# Designing a nanobody against a P-II family nitrogen regulator

The target is a bacterial P-II family nitrogen regulator, possibly one domain of a longer protein: MKEIIAYIKPHKLSDVTLALQKVEGLRGISVSEVKGFGRREGQEHACKIDSLLDFAPYARIEIFCNDDLADKLISIVNEVAYTGIRGDGKIYVLNVQQAIKIGKGAINA

The starting nanobody, with residues counted sequentially along the chain: EVQLVESGGGVVQPGGSLRLSCVASRIIVSENRMAWYRQTPGNQRDWLATILSDGFEFYADSVKGRFTVSRDNAKNTVYLQMNSLRPEDTALYYCRDSTNNYWGQGTLVTVSS

The two are predicted to dock like this:
């Protein structure tokens, strides 16, 4: 089992979720709004505020999936969220060590 | 060298149809993620449609139901069938090999009444 975590530009969320929903075997998607800290290299006057409170908005997508589905889901997110402009986001893929359904001793993913 | 050559652009009336072609050389379209994008002046390139190596197709919400991506593996060609065209579909249309990040030069589509 894989966990896919994607941080994407918020205006791409609708297109990404619509594309993901078409994938057979996808059981669910979790979405949250987050703010990320970023600093442009070499740009000293981009903002009057020199604090870490200048966060950019991102959409965070979380998917748990079977190993054989992960590459397809990653490809969809990567393609659909792309704009070619700085700050398109990132995708993290993690192995799920254990998944437990509450009230049962074994998982059925 | 890898080349992607788009063709089939032109001037069409609203409600009309066009089929764009993207002929690839030195890559195999059936082994790569192949996509269509469009760009208007002063704006970033917008993703429209992608076909994966296994034949899975997915579309931007703005073109779903009107545009269809397909390929002909024998001709090493990717297509974009565009139906029910609107003035806002006027743009330069690009073919992309998203696996290897190669772009075509684009073909212009103008939808005018």
């Amino acid at each position: 089992m894989k966990e896919i975590i994607a941080y994407i530009k918020p205006h791409k969320l609708s297109d990404v979720t619509l594309a993901l929903q078409k994938v057979e075997g996808l059981r669910g998607i979790s979405v949250s709004e987050v703010k990320g800290f970023g600093r442009r290299e070499g740009q000293e006057h981009a903002c009057k505020i020199d604090s870490l409170l200048d966060f950019a908005p991102y959409a965070r997508i979380e998917i748990f999936c079977n190993d054989d589905l992960a590459d397809k889901l990653i490809s969809i997110v990567n393609e659909v969220a792309y704009t070619g402009i700085r700050g398109d986001g990132k995708i993290y893929v993690l192995n799920v060590q254990q998944a437990i359904k509450i009230g049962k001793g074994a998982i059925n993913a | 060298e890898v080349q992607l050559v788009e063709s089939g652009g032109g001037v069409v009336q609203p409600g009309g149809s066009l089929r764009l072609s993207c002929v690839a050389s030195r890559i195999i379209v059936s082994e790569n993620r192949m996509a269509w994008y469009r760009q208007t002046p002063g704006n970033q390139r917008d993703w429209l449609a992608t076909i994966l190596s296994d034949g899975f197709e997915f579309y931007a919400d703005s073109v779903k139901g009107r545009f269809t991506v397909s390929r002909d593996n024998a001709k090493n060609t990717v297509y974009l069938q565009m139906n029910s065209l609107r003035p806002e579909d006027t743009a330069l249309y690009y073919c992309r090999d998203s696996t290897n990040n190669y772009w075509g030069q684009g073909t212009l589509v103008t939808v005018s009444s």

Nothing here was measured: the structures are computed, and each effect comes from comparing how a structure prediction model scores the interfaces.

## CDR1 and CDR2 across K22, K72 and S75

In the starting design, the binder's R33 in CDR1 lies against the target's S75 and forms a salt bridge with its E79. F56 in CDR2 rests on the target's K22, V23 and I76. What happens if one candidate carries both R to K at position 33 and F to L at position 56? Charge is kept at the first site and greasiness at the second, but both side chains change shape.

The candidate ranks worse, so the starting design remains the working design. The model gives no trustworthy placement for either new side chain, so no new contacts can be read. The two substitutions came together, and the loss can't be assigned to one of them.

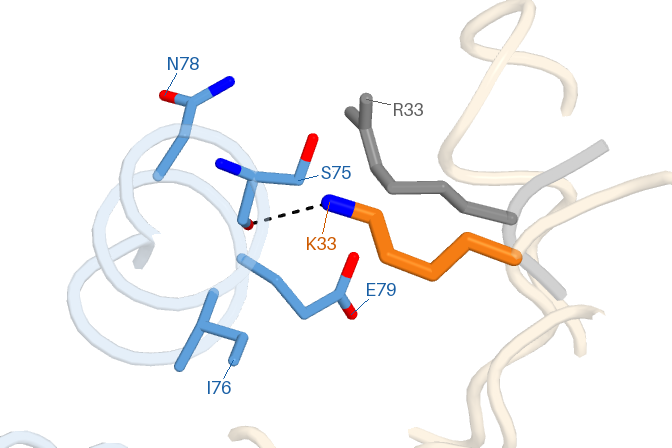
R to K at position 33 and F to L at position 56, near the target's S75, I76, N78 and E79, with old side chains gray, new ones orange and target residues blue. These views use one predicted model apiece and draw its polar contacts as dashes; the discussion ignores those that don't recur across predictions.

Next, consider D54 in CDR2, which forms a salt bridge with the target's K72. How does the interface respond to D to R at position 54, which reverses the charge?

It is far less likely to bind, by the model, and D54 stays. The predicted pose is too uncertain to show what R54 touches. A likely reason is simple charge: R and the target's K72 are both positive, so an attraction would become a repulsion.

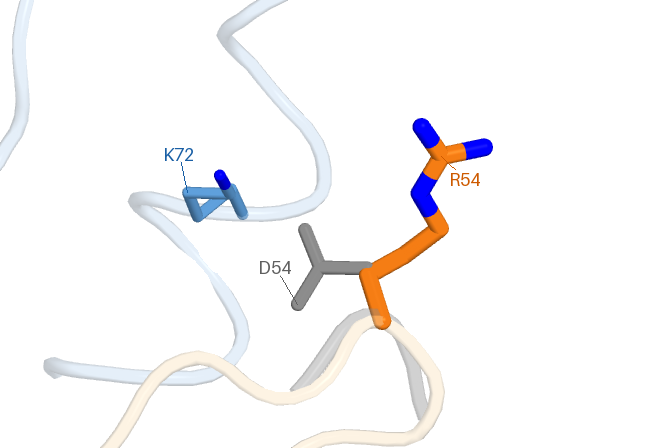
D to R at position 54, with the variant laid onto the working design's pose and the target's K72 drawn.

A few residues along, E57 in CDR2 has no lasting contact with the target. Does E to S at position 57, which removes a negative charge, matter?

The two designs rank about level, and the working design is unchanged. S57 finds no lasting contact either, which fits a side chain that plays little part in the predicted interface.

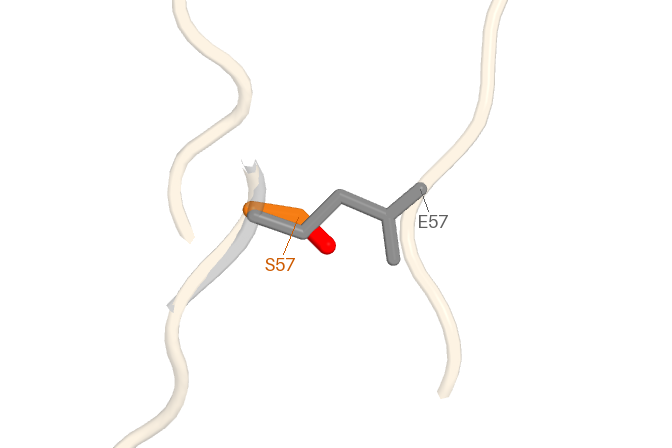
E to S at position 57, with the old binder laid onto the new pose; no target residue is close enough to be drawn.

F56 still covers the target's K22, V23 and I76. What if this large aromatic becomes a small polar residue, through F to N at position 56 alone?

There is no real change in rank, and F56 is kept. That is surprising, because N56 has no steady contact with the target. Elsewhere, the binder's T50 and F58 lose their packing against E79, and K64 no longer sits near the like-charged K22, while the backbone of S98 gains a hydrogen bond to N78. The contacts alone don't show why these changes balance out.

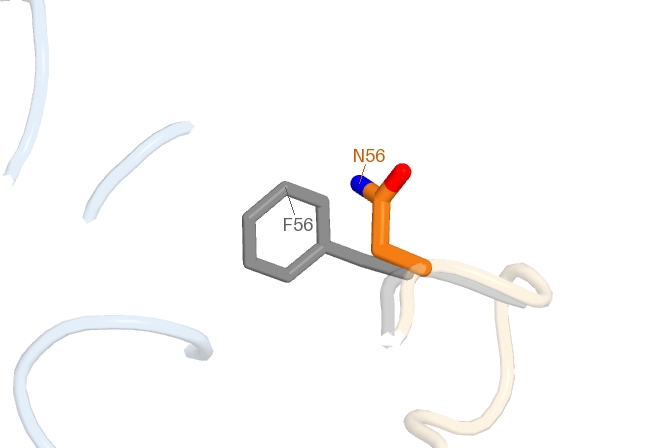
F to N at position 56, with the old binder laid onto the new pose; no target residue is close enough to be drawn.

Now return to R33, with its packing on the target's S75 and its salt bridge to E79. Would you give up that salt bridge for a shorter, uncharged side chain, with R to N at position 33?

This candidate ranks better and becomes the working design, so N33 is carried forward. N33 forms a hydrogen bond to the target's S75. The gain suggests that the salt bridge from position 33 was not essential, and that a compact polar residue may suit this spot.

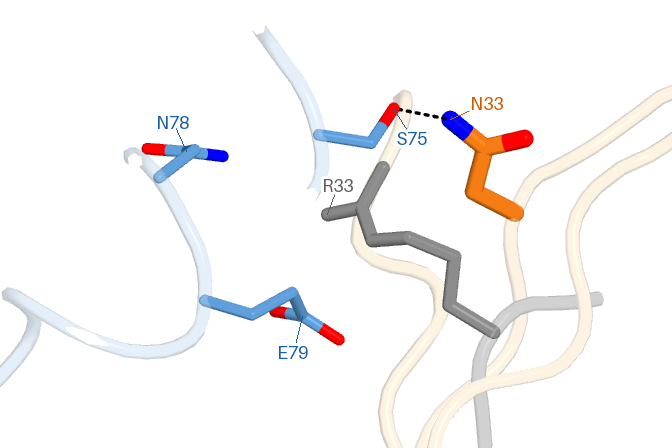
R to N at position 33, near the target's S75, N78 and E79.

## The three loops around E79

With N33 in place, the binder's T50 in CDR2 both packs on the target's E79 and hydrogen-bonds to it. Could D do the same work, given T to D at position 50?

The model ranks it far worse, and T50 stays. No dependable pose emerges for D50. Its negative charge would face the negative E79, so repulsion is the probable cause.

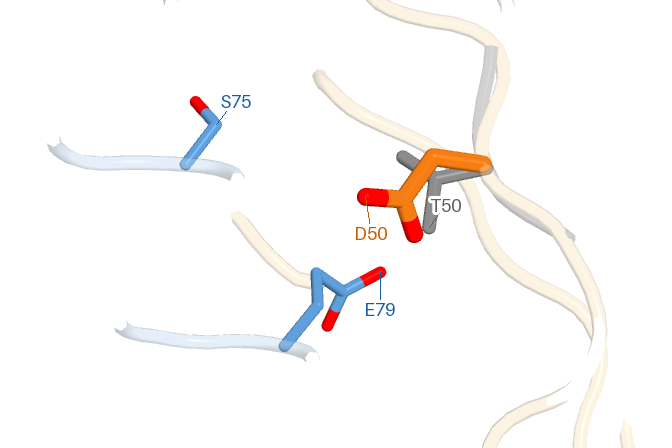
T to D at position 50, with the variant laid onto the working design's pose and the target's S75 and E79 drawn.

R96 in CDR3 approaches the same target residue, E79, with a salt bridge. The target's Y82 is also nearby. Might an aromatic side chain serve here instead, through R to F at position 96?

Binding is far less likely, by the model, so R96 remains. The position of F96 is not predicted with confidence. F has no charge with which to answer E79, and the lost salt bridge may well explain the drop.

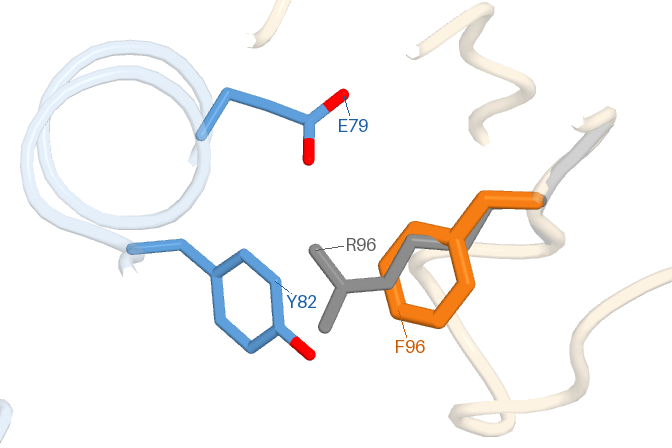
R to F at position 96, with the variant laid onto the working design's pose and the target's E79 and Y82 drawn.

In CDR1, N32 sits next to the improved position 33 but has no steady contact with the target. What would a long, positive side chain do there, with N to R at position 32?

It ranks worse, and N32 is retained. R32 makes no steady contact either, so the listed contacts offer no explanation.

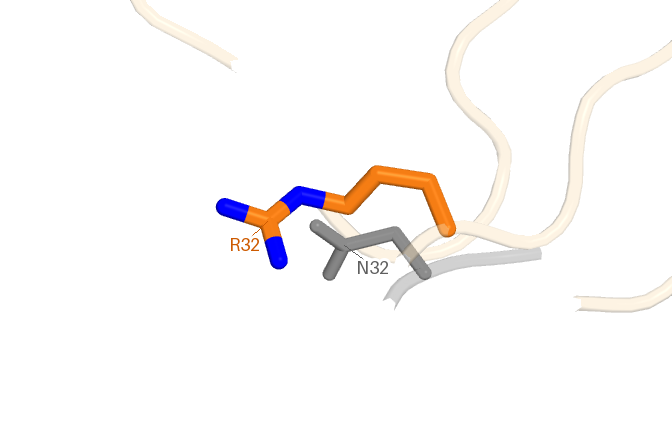
N to R at position 32; no target residue is close enough to be drawn.

F58 in CDR2 packs on the target's I76 and E79. One neighbour is greasy and the other is negative, so which matters more when the substitution is F to R at position 58?

The answer is a large loss: the candidate ranks far worse, and F58 stays. R58 has no reliable placement. Although E79 could in principle attract it, a charged side chain is probably a poor fit beside the nonpolar I76.

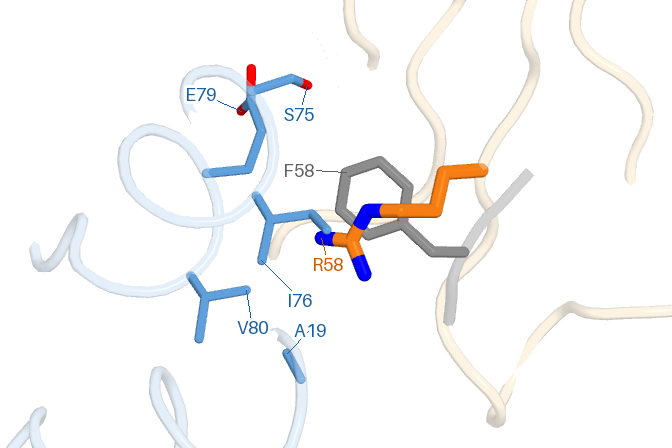
F to R at position 58, near the target's A19, S75, I76, E79 and V80.

S98 in CDR3 is another partner of the target's E79, through a hydrogen bond. S and D are both small and polar. Is S to D at position 98 a safe exchange?

Not by the model, which ranks it far worse; S98 is kept. The pose around D98 can't be trusted. D adds a negative charge close to the negative E79, so repulsion is again the likely reason.

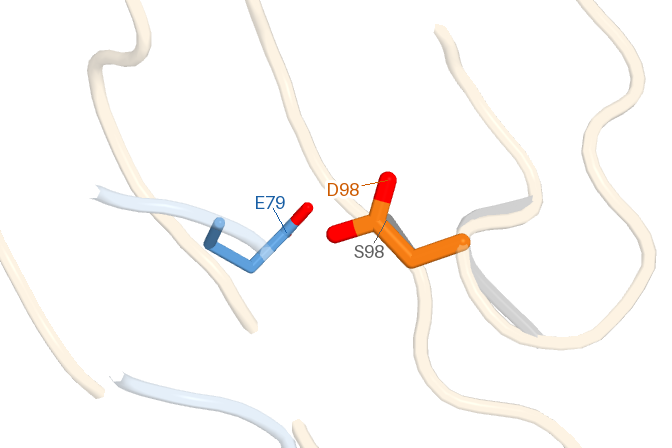
S to D at position 98, with the variant laid onto the working design's pose and the target's E79 drawn.

## K72 and E79 under CDR2 and CDR3

In the working design, F56 now packs on the target's K72. Since K72 is positive, does F to D at position 56 make a better partner?

The expected salt bridge with K72 does form in the model, yet the candidate ranks worse and F56 stays. At the same time, the binder's L52 loses its packing on S75, and F58 loses its packing on E79. One new charge pair may not make up for those losses.

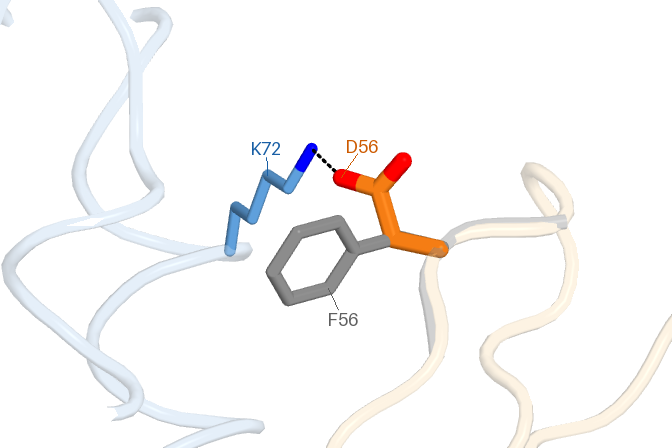
F to D at position 56, with the old binder laid onto the new pose and the target's K72 drawn.

R96 still holds its salt bridge with the target's E79. F was a poor replacement, but N is polar and can hydrogen-bond. Is that enough, with R to N at position 96?

This candidate is also far less likely to bind, by the model, and R96 stays. N96 has no dependable pose. Like F, N lacks a positive charge, which is consistent with E79 favoring R here.

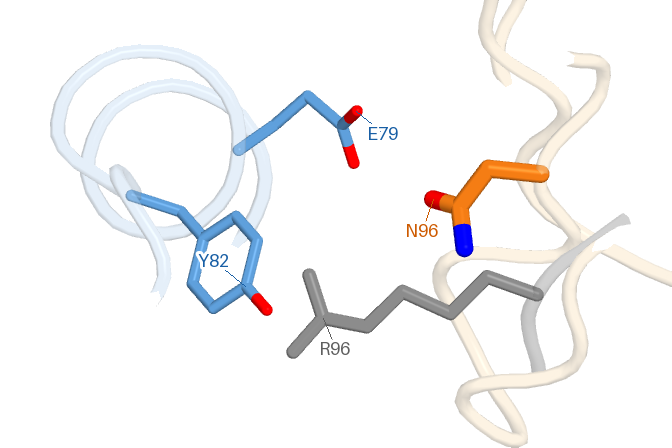
R to N at position 96, near the target's E79 and Y82.

Two CDR2 sites now change together: T to I at position 50, where T50 packs on and hydrogen-bonds to the target's E79, and F to L at position 56, where F56 packs on K72. Can a greasier pair hold the surface?

The pair ranks far worse, and neither substitution is carried forward. Neither new side chain is placed with confidence. I cannot replace T's side-chain hydrogen bonding, which may contribute, but the shares of the two substitutions remain unknown.

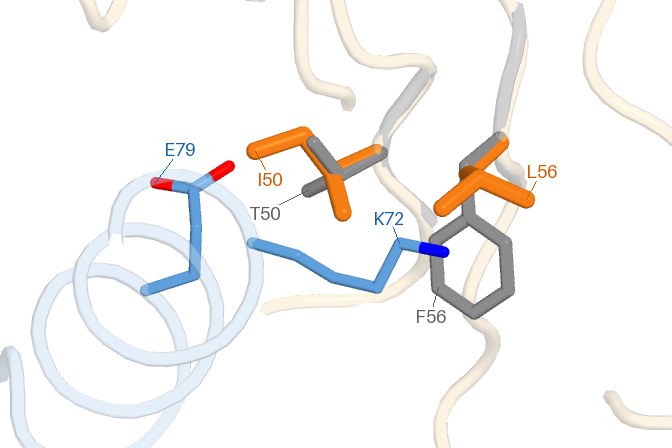
T to I at position 50 and F to L at position 56, with the variant laid onto the working design's pose and the target's K72 and E79 drawn.

## CDR2 and its edges

F58 packs on the target's I76 and E79, and a charged replacement has already failed there. What about a side chain that is nonpolar but flexible and not aromatic, with F to M at position 58?

The improvement is large: it ranks far better, and M58 joins N33 in the working design. M58 packs on the target's A19, I76, E79 and V80. Around it, the binder's W47 shifts from E79 to D15, F56 gains packing on K22, and the backbone of E57 gains a hydrogen bond to K22. There are losses too: Y37 gives up its hydrogen bond to E79, and L52 its packing on S75. M's flexible, nonpolar chain probably suits this mostly greasy patch.

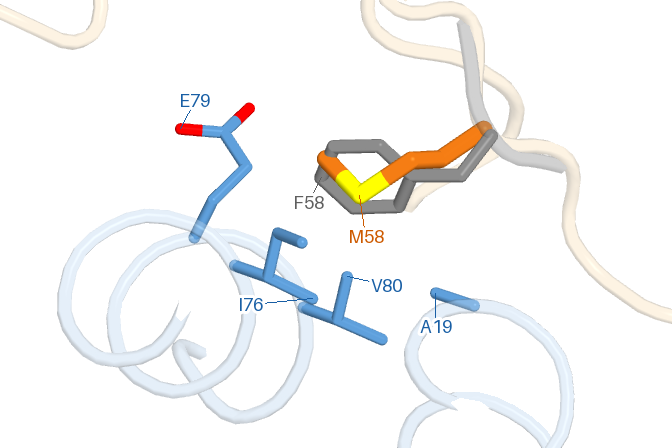
F to M at position 58, with the old binder laid onto the new pose and the target's A19, I76, E79 and V80 drawn.

Two residues at the edge change next: Y to H at position 59 in CDR2, where Y59 only grazes the target's L18, and N to D at position 101 in CDR3, where N101 only grazes Y82. Can such marginal positions shift the result?

They can. The candidate ranks better, and both H59 and D101 are carried forward. Yet each new residue makes the same slight contact as the old one, so the contacts don't explain the gain, and neither substitution can claim it alone.

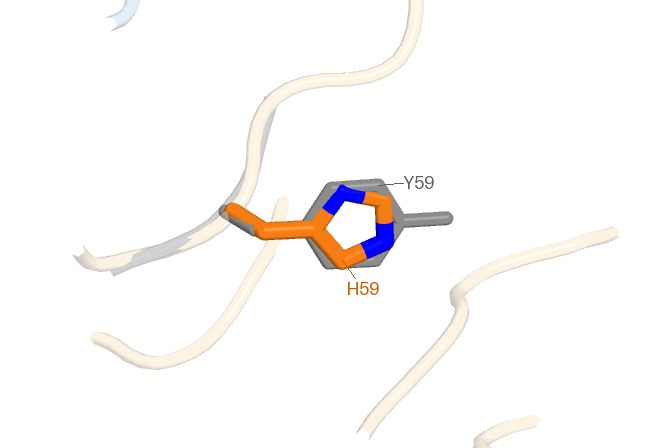
Y to H at position 59 and N to D at position 101; no target residue is close enough to be drawn.

Finally, N33 sits at the fringe of the target's E79, and L52 in CDR2 is at the fringe of I76. Does filling in these contacts help, with N to L at position 33 and L to M at position 52?

The candidate ranks about the same, so the working design stands. L33 now packs on E79 and M52 on I76, but this extra packing brings no clear predicted benefit. Because the two came together, one could also be masking the other.

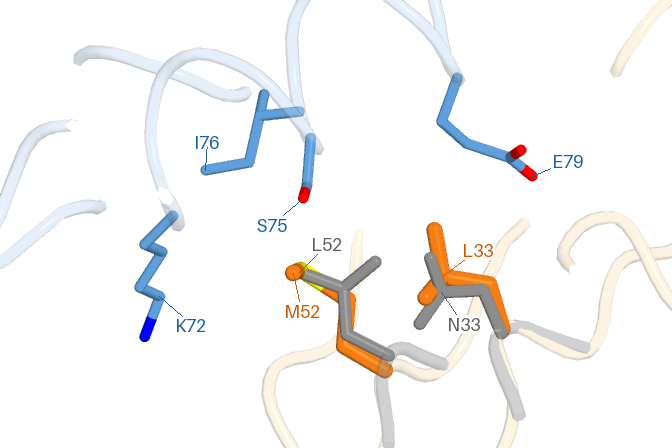
N to L at position 33 and L to M at position 52, near the target's K72, S75, I76 and E79.

## The whole interface

The best design carries four substitutions: R to N at position 33, F to M at position 58, Y to H at position 59 and N to D at position 101. It ranks far better than the starting design, and its predicted interface is confident.

The final nanobody: EVQLVESGGGVVQPGGSLRLSCVASRIIVSENNMAWYRQTPGNQRDWLATILSDGFEMHADSVKGRFTVSRDNAKNTVYLQMNSLRPEDTALYYCRDSTNDYWGQGTLVTVSS

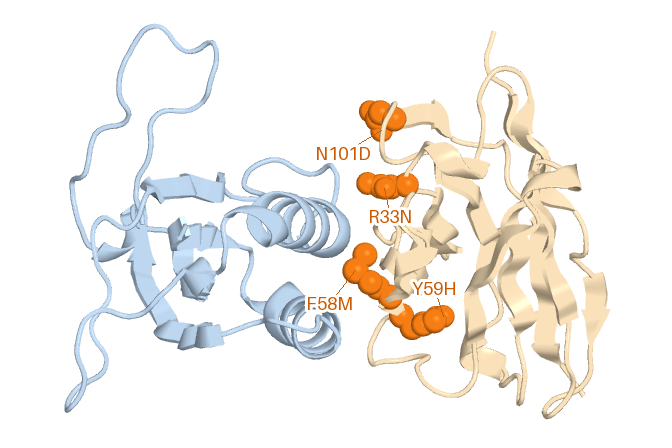
The whole final complex, with the target in pale blue, the binder in pale orange, and the side chains that differ from the start as orange spheres.

## What this target wants from a binder

The predictions favor a CDR2 that combines nonpolar packing with well-placed polar contacts. Position 58 matters most clearly: it favors a flexible, nonpolar M against the target's A19, I76, E79 and V80, tolerates F less well, and should not be given R.

The target's E79 favors neutral hydrogen-bonding partners at positions 50 and 98, where T and S serve and D is strongly disfavored. Position 96 favors R over both F and N. Its salt bridge to E79 was present when those replacements were tried, though in the final model R96 is listed as packing on Y82 instead. The target's K72 calls for a negative partner, and D54 provides it; R there is strongly disfavored.

Position 56 is less settled. F packs on K22, V23, K72 and I76 in the final model, and D ranks worse, but N ranked level in the starting design. L appeared only in losing pairs, so its own effect is unknown. Position 33 favors N over R, while L, tried only alongside a change at position 52, brought no clear gain.

Away from the main contacts, avoid R at position 32, leave position 57 for other needs, since its side chain seems to matter little, and keep H59 and D101 together, because only the pair was tested. Above all, the predictions favor matching charge and polarity to each target residue over simply adding contacts.